How does a small helical protein grip a surface made largely of loops? This site on the hydrogenase-1 operon protein HyaF, from Alphaproteobacteria, mixes proline rings and other nonpolar side chains with acidic groups and exposed backbone. A binder has to cover the greasy parts while compensating the polar ones for the water they lose.

The HyaF target: MSHKIFEAPPSDPKGLTTGLADAVIPEIASLLDDLIENGNEGAIDLRSLPMTDADRDALREKLGTGEVRATLEVAGTSTIEETAIRGVWWIRHEAGDGQIANEQIAITLLPDILRTHPDDLPQGRARLEELLNPSEPEETDL

The starting minibinder, 65 residues long: DREEYDYSEKELRQRIRIAFRFIKNLLENPGGLSPEERELREAYREYMEDQLEKLERELERLERQ

Here is the predicted structure of the unmutated complex.
């Protein structure tokens, strides 16, 4: 009953902007200032905001496109895009049916999702072993 | 279940700041809007005022815990 339930925002069948992107930009600026001054990373969960598709498009246009883009194909599609503003990244996950499962603006030097975690290195080394010993006899996979 | 209640105070304050800025921007009423854009933004103003109230209640609830 007292969940994070919120009413759906008003319908926008004409694809108009509400101006919400203009309210998000100052927050991005504040988070970037905090990163510069204090080294604190931040994010804005866009899914928690009542943005229309047109508002998302407006925000994306304002932020522009940077030099880095990565795509992960894990149970859907995740994209990590650097914006034209250094330190500001657009991260989006789409489920297999095309619905947005997660979407955020990250304020960071490098999104953690792009980092190879040290715990994955032994598995990588094991896979590399197959290249070093390609003829190694293997029992039938049971 | 519990995941549905798991808003951080930082996230709530951020959403409140954004909601407040949005409402303030609409009060400044920038020129150049079509009648359709004006109607949508007025509906969103009402919606965001309601959301702001809900966000403030949720923040108060977390602070009491």
């Amino acid at each position: 009953m007292s969940h994070k339930i919120f009413e759906a925002p008003p319908s926008d069948p004409k694809g108009l902007t509400t101006g919400l992107a203009d309210a998000v930009i100052p927050e991005i600026a504040s988070l970037l200032d905090d990163l510069i001054e204090n080294g604190n990373e931040g994010a804005i969960d866009l899914r928690s905001l009542p943005m229309t598709d047109a508002d998302r498009d407006a925000l994306r246009e304002k932020l522009g496109t940077g030099e880095v883009r990565a795509t992960l194909e894990v149970a859907g599609t995740s994209t990590i895009e650097e914006t034209a503003i250094r330190g500001v990244w657009w991260i989006r996950h789409e489920a297999g049916d095309g619905q947005i499962a997660n979407e955020q603006i990250a304020i960071t030097l490098l999104p953690d999702i792009l980092r190879t975690h040290p715990d994955d290195l032994p598995q990588g080394r094991a896979r590399l072993e197959e290249l070093l010993n390609p003829s190694e006899p293997e029992e039938t996979d049971l | 279940d519990r995941e549905e209640y798991d808003y951080s105070e930082k996230e709530l304050r951020q959403r409140i700041r954004i909601a407040f800025r949005f409402i303030k921007n609409l009060l400044e009423n920038p020129g150049g809007l079509s009648p359709e854009e004006r109607e949508l933004r007025e509906a969103y103003r009402e919606y965001m005022e309601d959301q702001l109230e809900k966000l403030e209640r949720e923040l108060e609830r977390l602070e009491r815990q």

All structures and binding outcomes here are computed predictions, not measurements. Each variant is made from the best design so far and compared with it. Mutations always belong to the binder and are carried forward only where stated.

## E37D and L40M

On binder helix 2, E37 touches target L16, while L40 lies against target D12, L16 and T18. What happens with aspartate and methionine in their places?

Prediction: The pair destabilizes the complex. D37 trades its L16 contact for a salt bridge to target K14, and M40 loses T18. Reduced packing may outweigh the new charge pair.

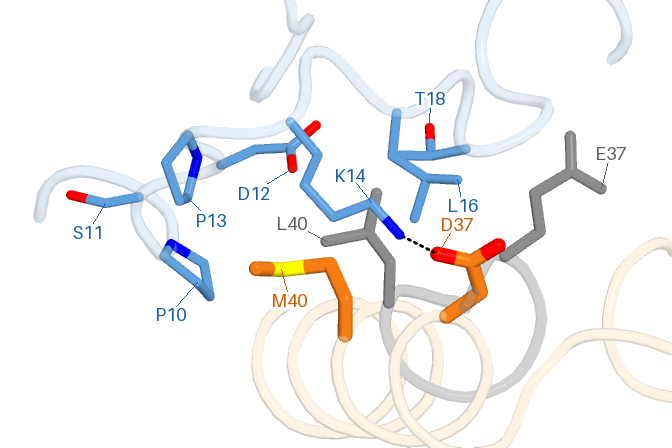
E37D and L40M near target K14, L16 and T18, with old side chains gray, new ones orange and target residues blue. Each close-up shows one of several predicted models, with close polar atoms joined by dashes; only those that persist from model to model count as bonds in the text.

## Y7K

Y7, on binder helix 1, makes no lasting contact with HyaF. Does lysine there matter?

Prediction: Y7K stabilizes the complex and is carried forward in the best design so far. K7 has no steady partner either, but binder R15 gains a hydrogen bond to the target's K4 backbone, and binder K54 meets target F6. The effect is presumably indirect.

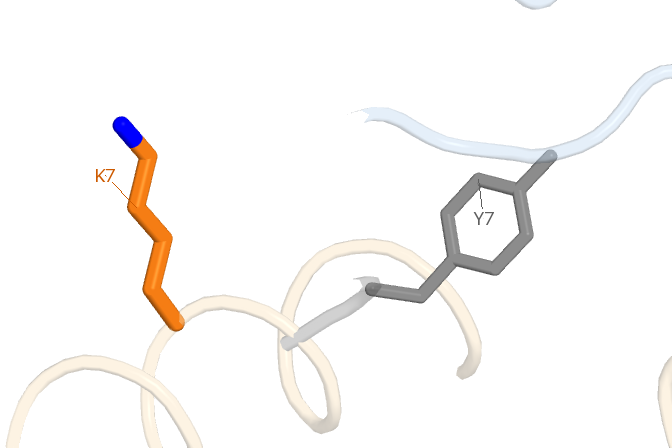
Y7K, with the old binder overlaid on the new pose and no target residue near enough to draw.

## R2Y and F22Q

On helix 1, R2 has no steady partner, whereas F22 rests on target T18, G19 and L20. How do tyrosine and glutamine compare?

Prediction: Stability is about the same. Y2 stays free, while Q22 keeps L20 and hydrogen-bonds to target T18 and the P50 backbone. Binder Q14 loses its hydrogen bonds, so gains and losses may cancel.

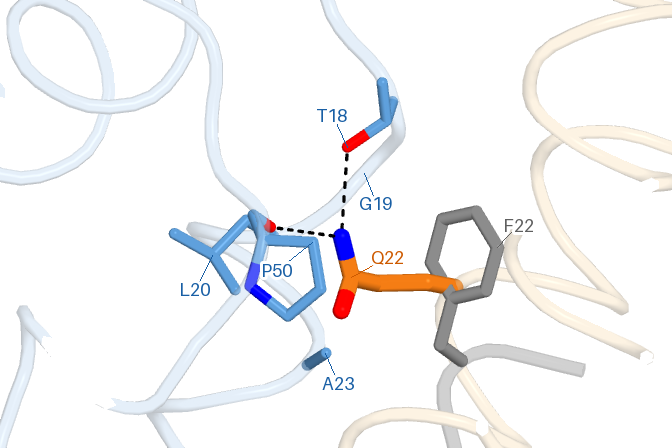
F22Q beside target T18, G19, L20 and P50.

## R2Y and Y44W

Y44, on helix 2, nestles among target P9, P10, T18, P50 and T52 and hydrogen-bonds to the P50 backbone. What if it becomes tryptophan, alongside R2Y away from the interface?

Prediction: The complex is essentially as stable as before. W44 touches the same residues without that hydrogen bond, suggesting that aromatic packing matters more than the hydroxyl. Binder E37, L40 and R41 lose some loop contacts.

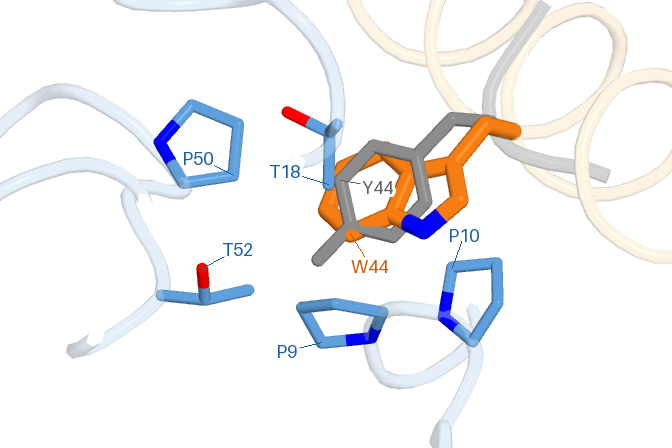
Y44W among target P9, P10, T18, P50 and T52.

## E4Y and R21I

On helix 1, E4 has no regular partner, while R21 touches target A23 and P26 and forms a salt bridge with E27. What do tyrosine and isoleucine do here?

Prediction: Stability hardly moves. Y4 finds no partner, and I21 keeps A23 and P26 without the salt bridge. Exposed charge pairs often contribute little, which may apply here.

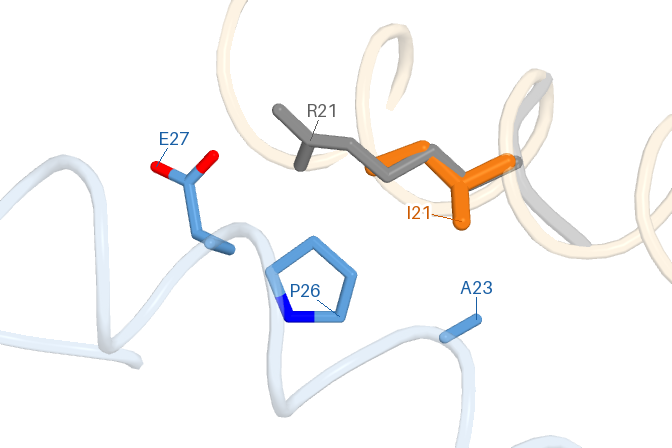
R21I beside target A23, P26 and E27.

## A43F and K54H

On helix 2, A43 touches target P10, and K54 lies against target F6 while pairing with E7. How does the site respond to phenylalanine and histidine?

Prediction: Together they destabilize the complex. F43 loses P10, and H54 retains F6 but not the salt bridge. Binder R15 also loses its bonds to target backbone. Either excess bulk or lost charge could be responsible.

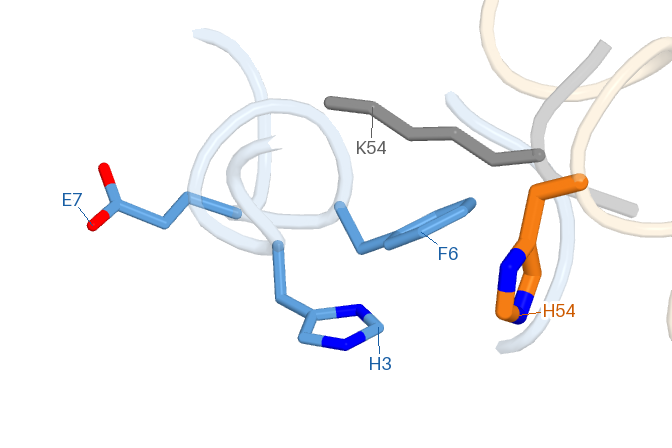
K54H near target H3, F6 and E7.

## R15N and I18M

R15, on helix 1, touches target H3 and S48 and hydrogen-bonds to the K4 and S48 backbones. Its neighbour I18 contacts target A23, E27 and L49. What follows from asparagine and methionine?

Prediction: This variant strongly destabilizes the complex. N15 touches only target F6, while M18 meets target V24, E27, I44 and L49. Asparagine probably lacks the reach for arginine's bonds, though methionine's different shape may contribute.

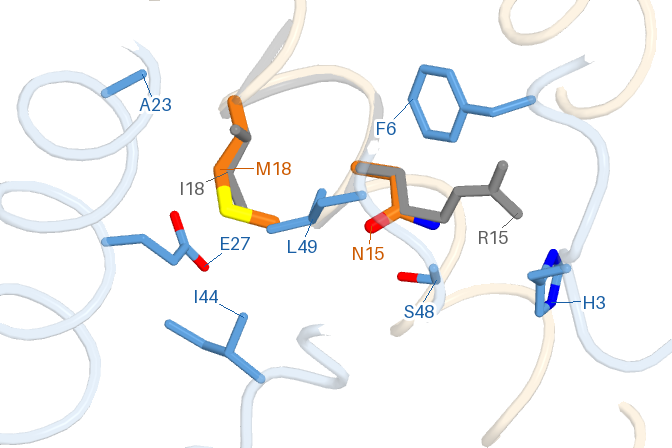
R15N and I18M with target H3, F6, E27, S48 and L49.

## Q14I

Q14, on helix 1, lies against target E27 and I44 and hydrogen-bonds to E27 and the A43 backbone. What does nonpolar isoleucine change?

Prediction: Stability stays roughly level. I14 contacts target E27, L31 and I44, so hydrophobic packing may make up for the missing hydrogen bonds.

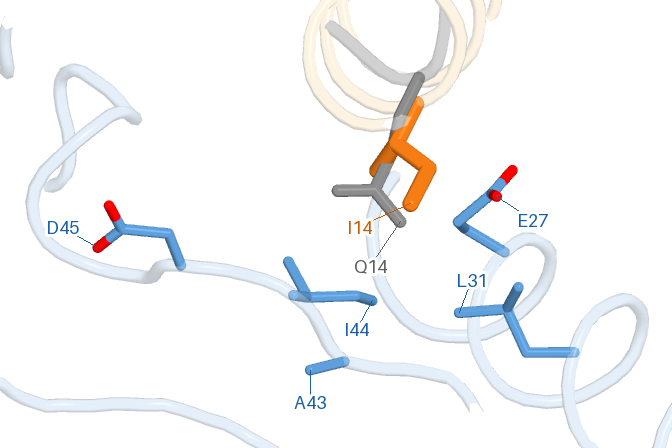
Q14I beside target E27, L31, A43 and I44.

## N25Q and Y44D

Binder N25 only grazes target D22 and A23, while Y44 sits among the target's prolines. How do glutamine and aspartate fare?

Prediction: The complex is greatly destabilized, and the binder shifts position. Q25 gains hydrogen bonds to the D22 and A23 backbones, but D44 touches only target T18. The likely cause is a small, charged group replacing a broad ring on a nonpolar patch, although the mutations are not tested separately.

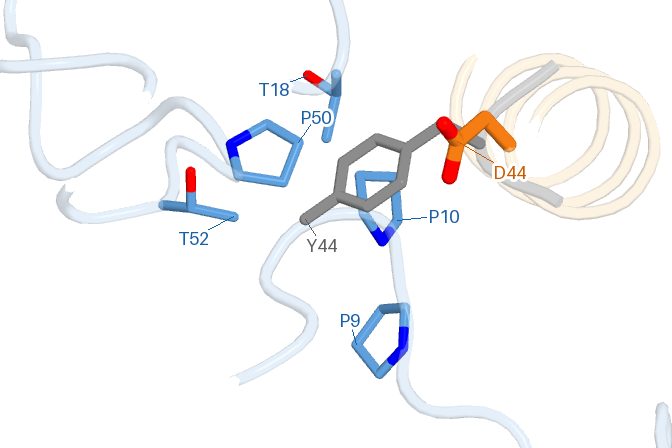
Y44D with target P9, P10, T18, P50 and T52.

## E4S and L40Y

Binder E4 is unengaged, and L40 rests on target D12, L16 and T18. What comes of serine and tyrosine?

Prediction: They destabilize the complex. S4 remains unengaged, while Y40 keeps leucine's partners and adds packing and a backbone hydrogen bond at target P10. Losses elsewhere may explain the result: binder R15 releases target K4, and binder K54 loses its bridge to target E7.

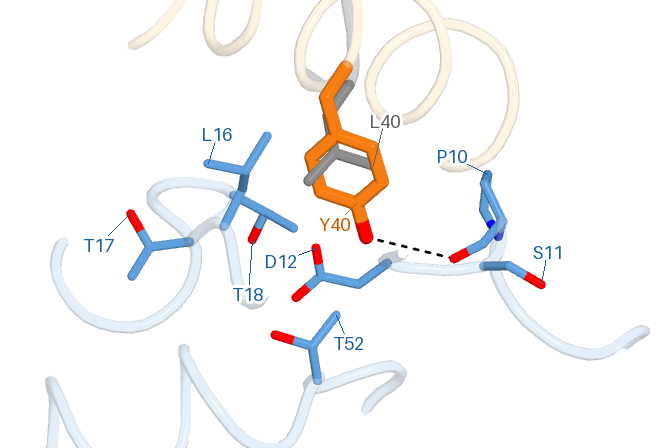
L40Y near target P10, D12, L16 and T18.

## R2Y

Binder R2 has no steady contact with the target. What does tyrosine do on its own?

Prediction: It leaves stability about where it was. Y2 finds no partner either, consistent with a position outside the interface.

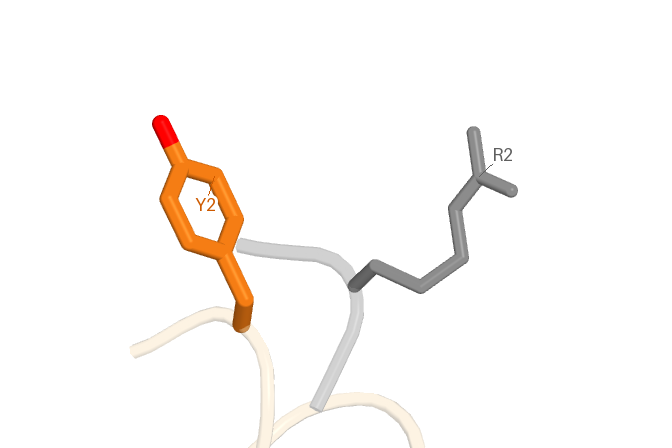
R2Y, with no target residue near enough to draw.

## Y47L and L55F

On helix 2, Y47 spans target E7, A8, P9, P10 and P50 and hydrogen-bonds to the E7 backbone, while L55 touches target F6. What if they become leucine and phenylalanine?

Prediction: The exchange destabilizes the complex. L47 retains only P50, and F55 has no lasting contact. Both changes plausibly loosen the hold on the target's N-terminal loop.

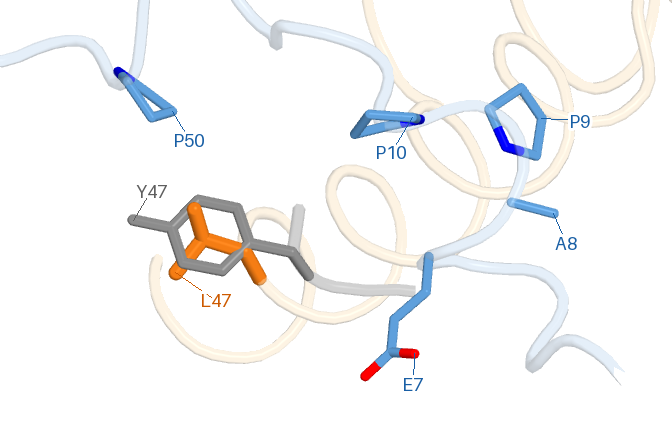
Y47L beside target E7, A8, P9, P10 and P50.

## E3D

E3, early in binder helix 1, has no regular target partner. Does shortening it to aspartate register?

Prediction: There is no appreciable change in stability. D3 keeps the charge and likewise stays out of contact.

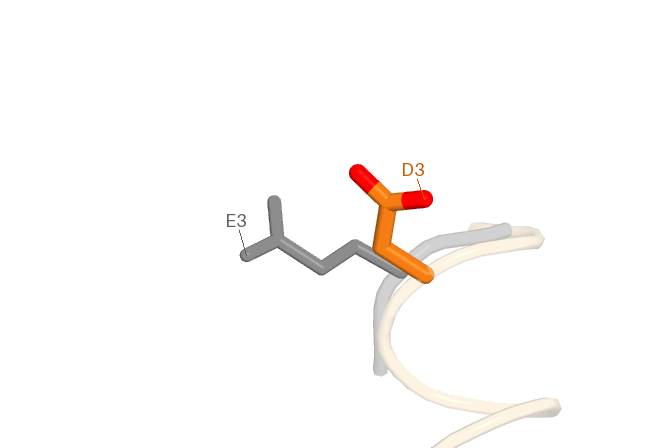
E3D, with no target residue close enough to show.

## Y47L

Binder Y47 covers the target from E7 to P10, as well as P50. What does leucine do when binder L55 is left alone?

Prediction: Y47L by itself destabilizes the complex. Again only P50 remains in contact. Leucine is hydrophobic, but it apparently cannot replace tyrosine's flat face and hydrogen bond.

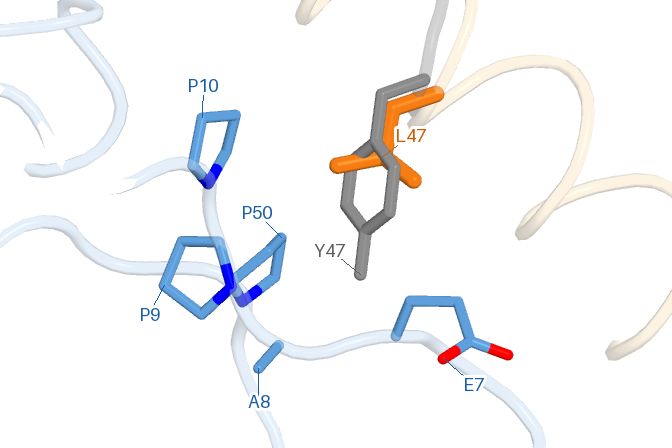
Y47L alone, with target E7 through P10 and P50.

## Q51K and L55P

Q51 and L55, a turn apart on helix 2, both touch target F6. What is the effect of lysine and proline?

Prediction: The combination sharply destabilizes the complex. K51 hydrogen-bonds to the F6 backbone, but P55 loses contact, and binder R15 and Y44 lose their bonds to target backbone. Proline lacks the amide hydrogen a helix needs, making it the likelier, though unproven, culprit.

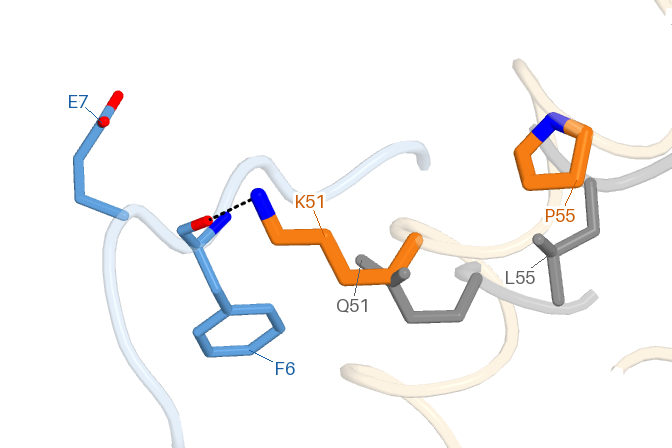
Q51K and L55P near target F6 and E7.

## F22Q and Y44W

Binder F22 contacts target T18, G19 and L20, while Y44 occupies the proline patch and bonds to the target's P50 backbone. What happens when glutamine and tryptophan arrive together?

Prediction: The pair stabilizes the complex and is carried forward. Q22 touches target T18 and L20 and hydrogen-bonds to T18 and the P50 backbone. W44 keeps tyrosine's packing and adds target M51. Each mutation is neutral alongside R2Y, so they may cooperate, with glutamine satisfying the backbone that tryptophan leaves unbonded.

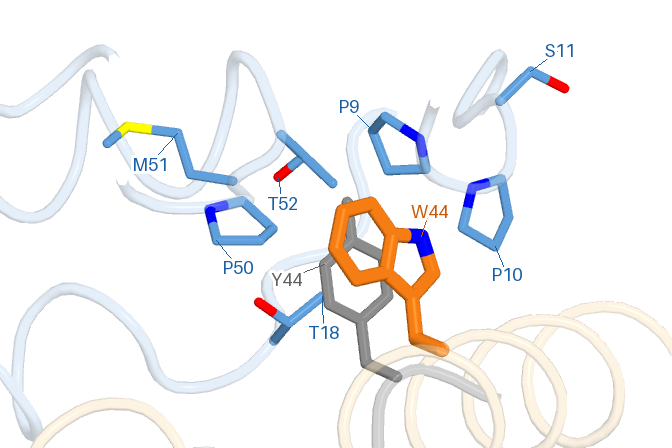
Y44W among target P9, P10, T18, P50, M51 and T52.

## What HyaF wants from a binder

The best design overall carries Y7K, F22Q and Y44W, which together are predicted to stabilize the complex greatly relative to the start.

Its sequence: DREEYDKSEKELRQRIRIAFRQIKNLLENPGGLSPEERELREAWREYMEDQLEKLERELERLERQ

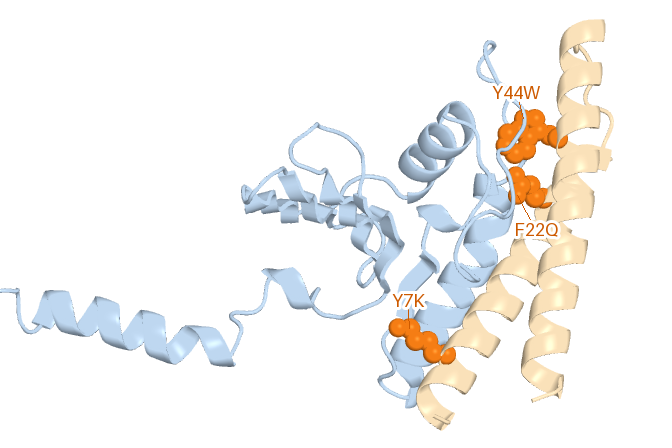
The final complex, with the target pale blue, the binder pale orange and the mutated side chains as orange spheres.

The predictions favor broad aromatic side chains at binder positions 44 and 47, covering target P9, P10 and P50. Tryptophan at 44 does best with glutamine at 22 supplying hydrogen bonds, and tyrosine at 47 adds its own backbone bond. Further along helix 2, Q51, K54 and L55 gather around target F6, with the lysine also pairing with target E7.

On helix 1, the favored combination is a long hydrogen-bond donor, R15, with a branched hydrophobe, I18. Binder R17 and R21 pair with target E27, although positions 21 and 14 both tolerate isoleucine. Lysine is preferred to tyrosine at 7, for reasons its own contacts do not explain.

The predictions argue against leucine at 47 and, less directly because the evidence comes from paired mutations, against aspartate at 44, a shortened side chain at 15, extra bulk at 40 or 43, and proline within helix 2.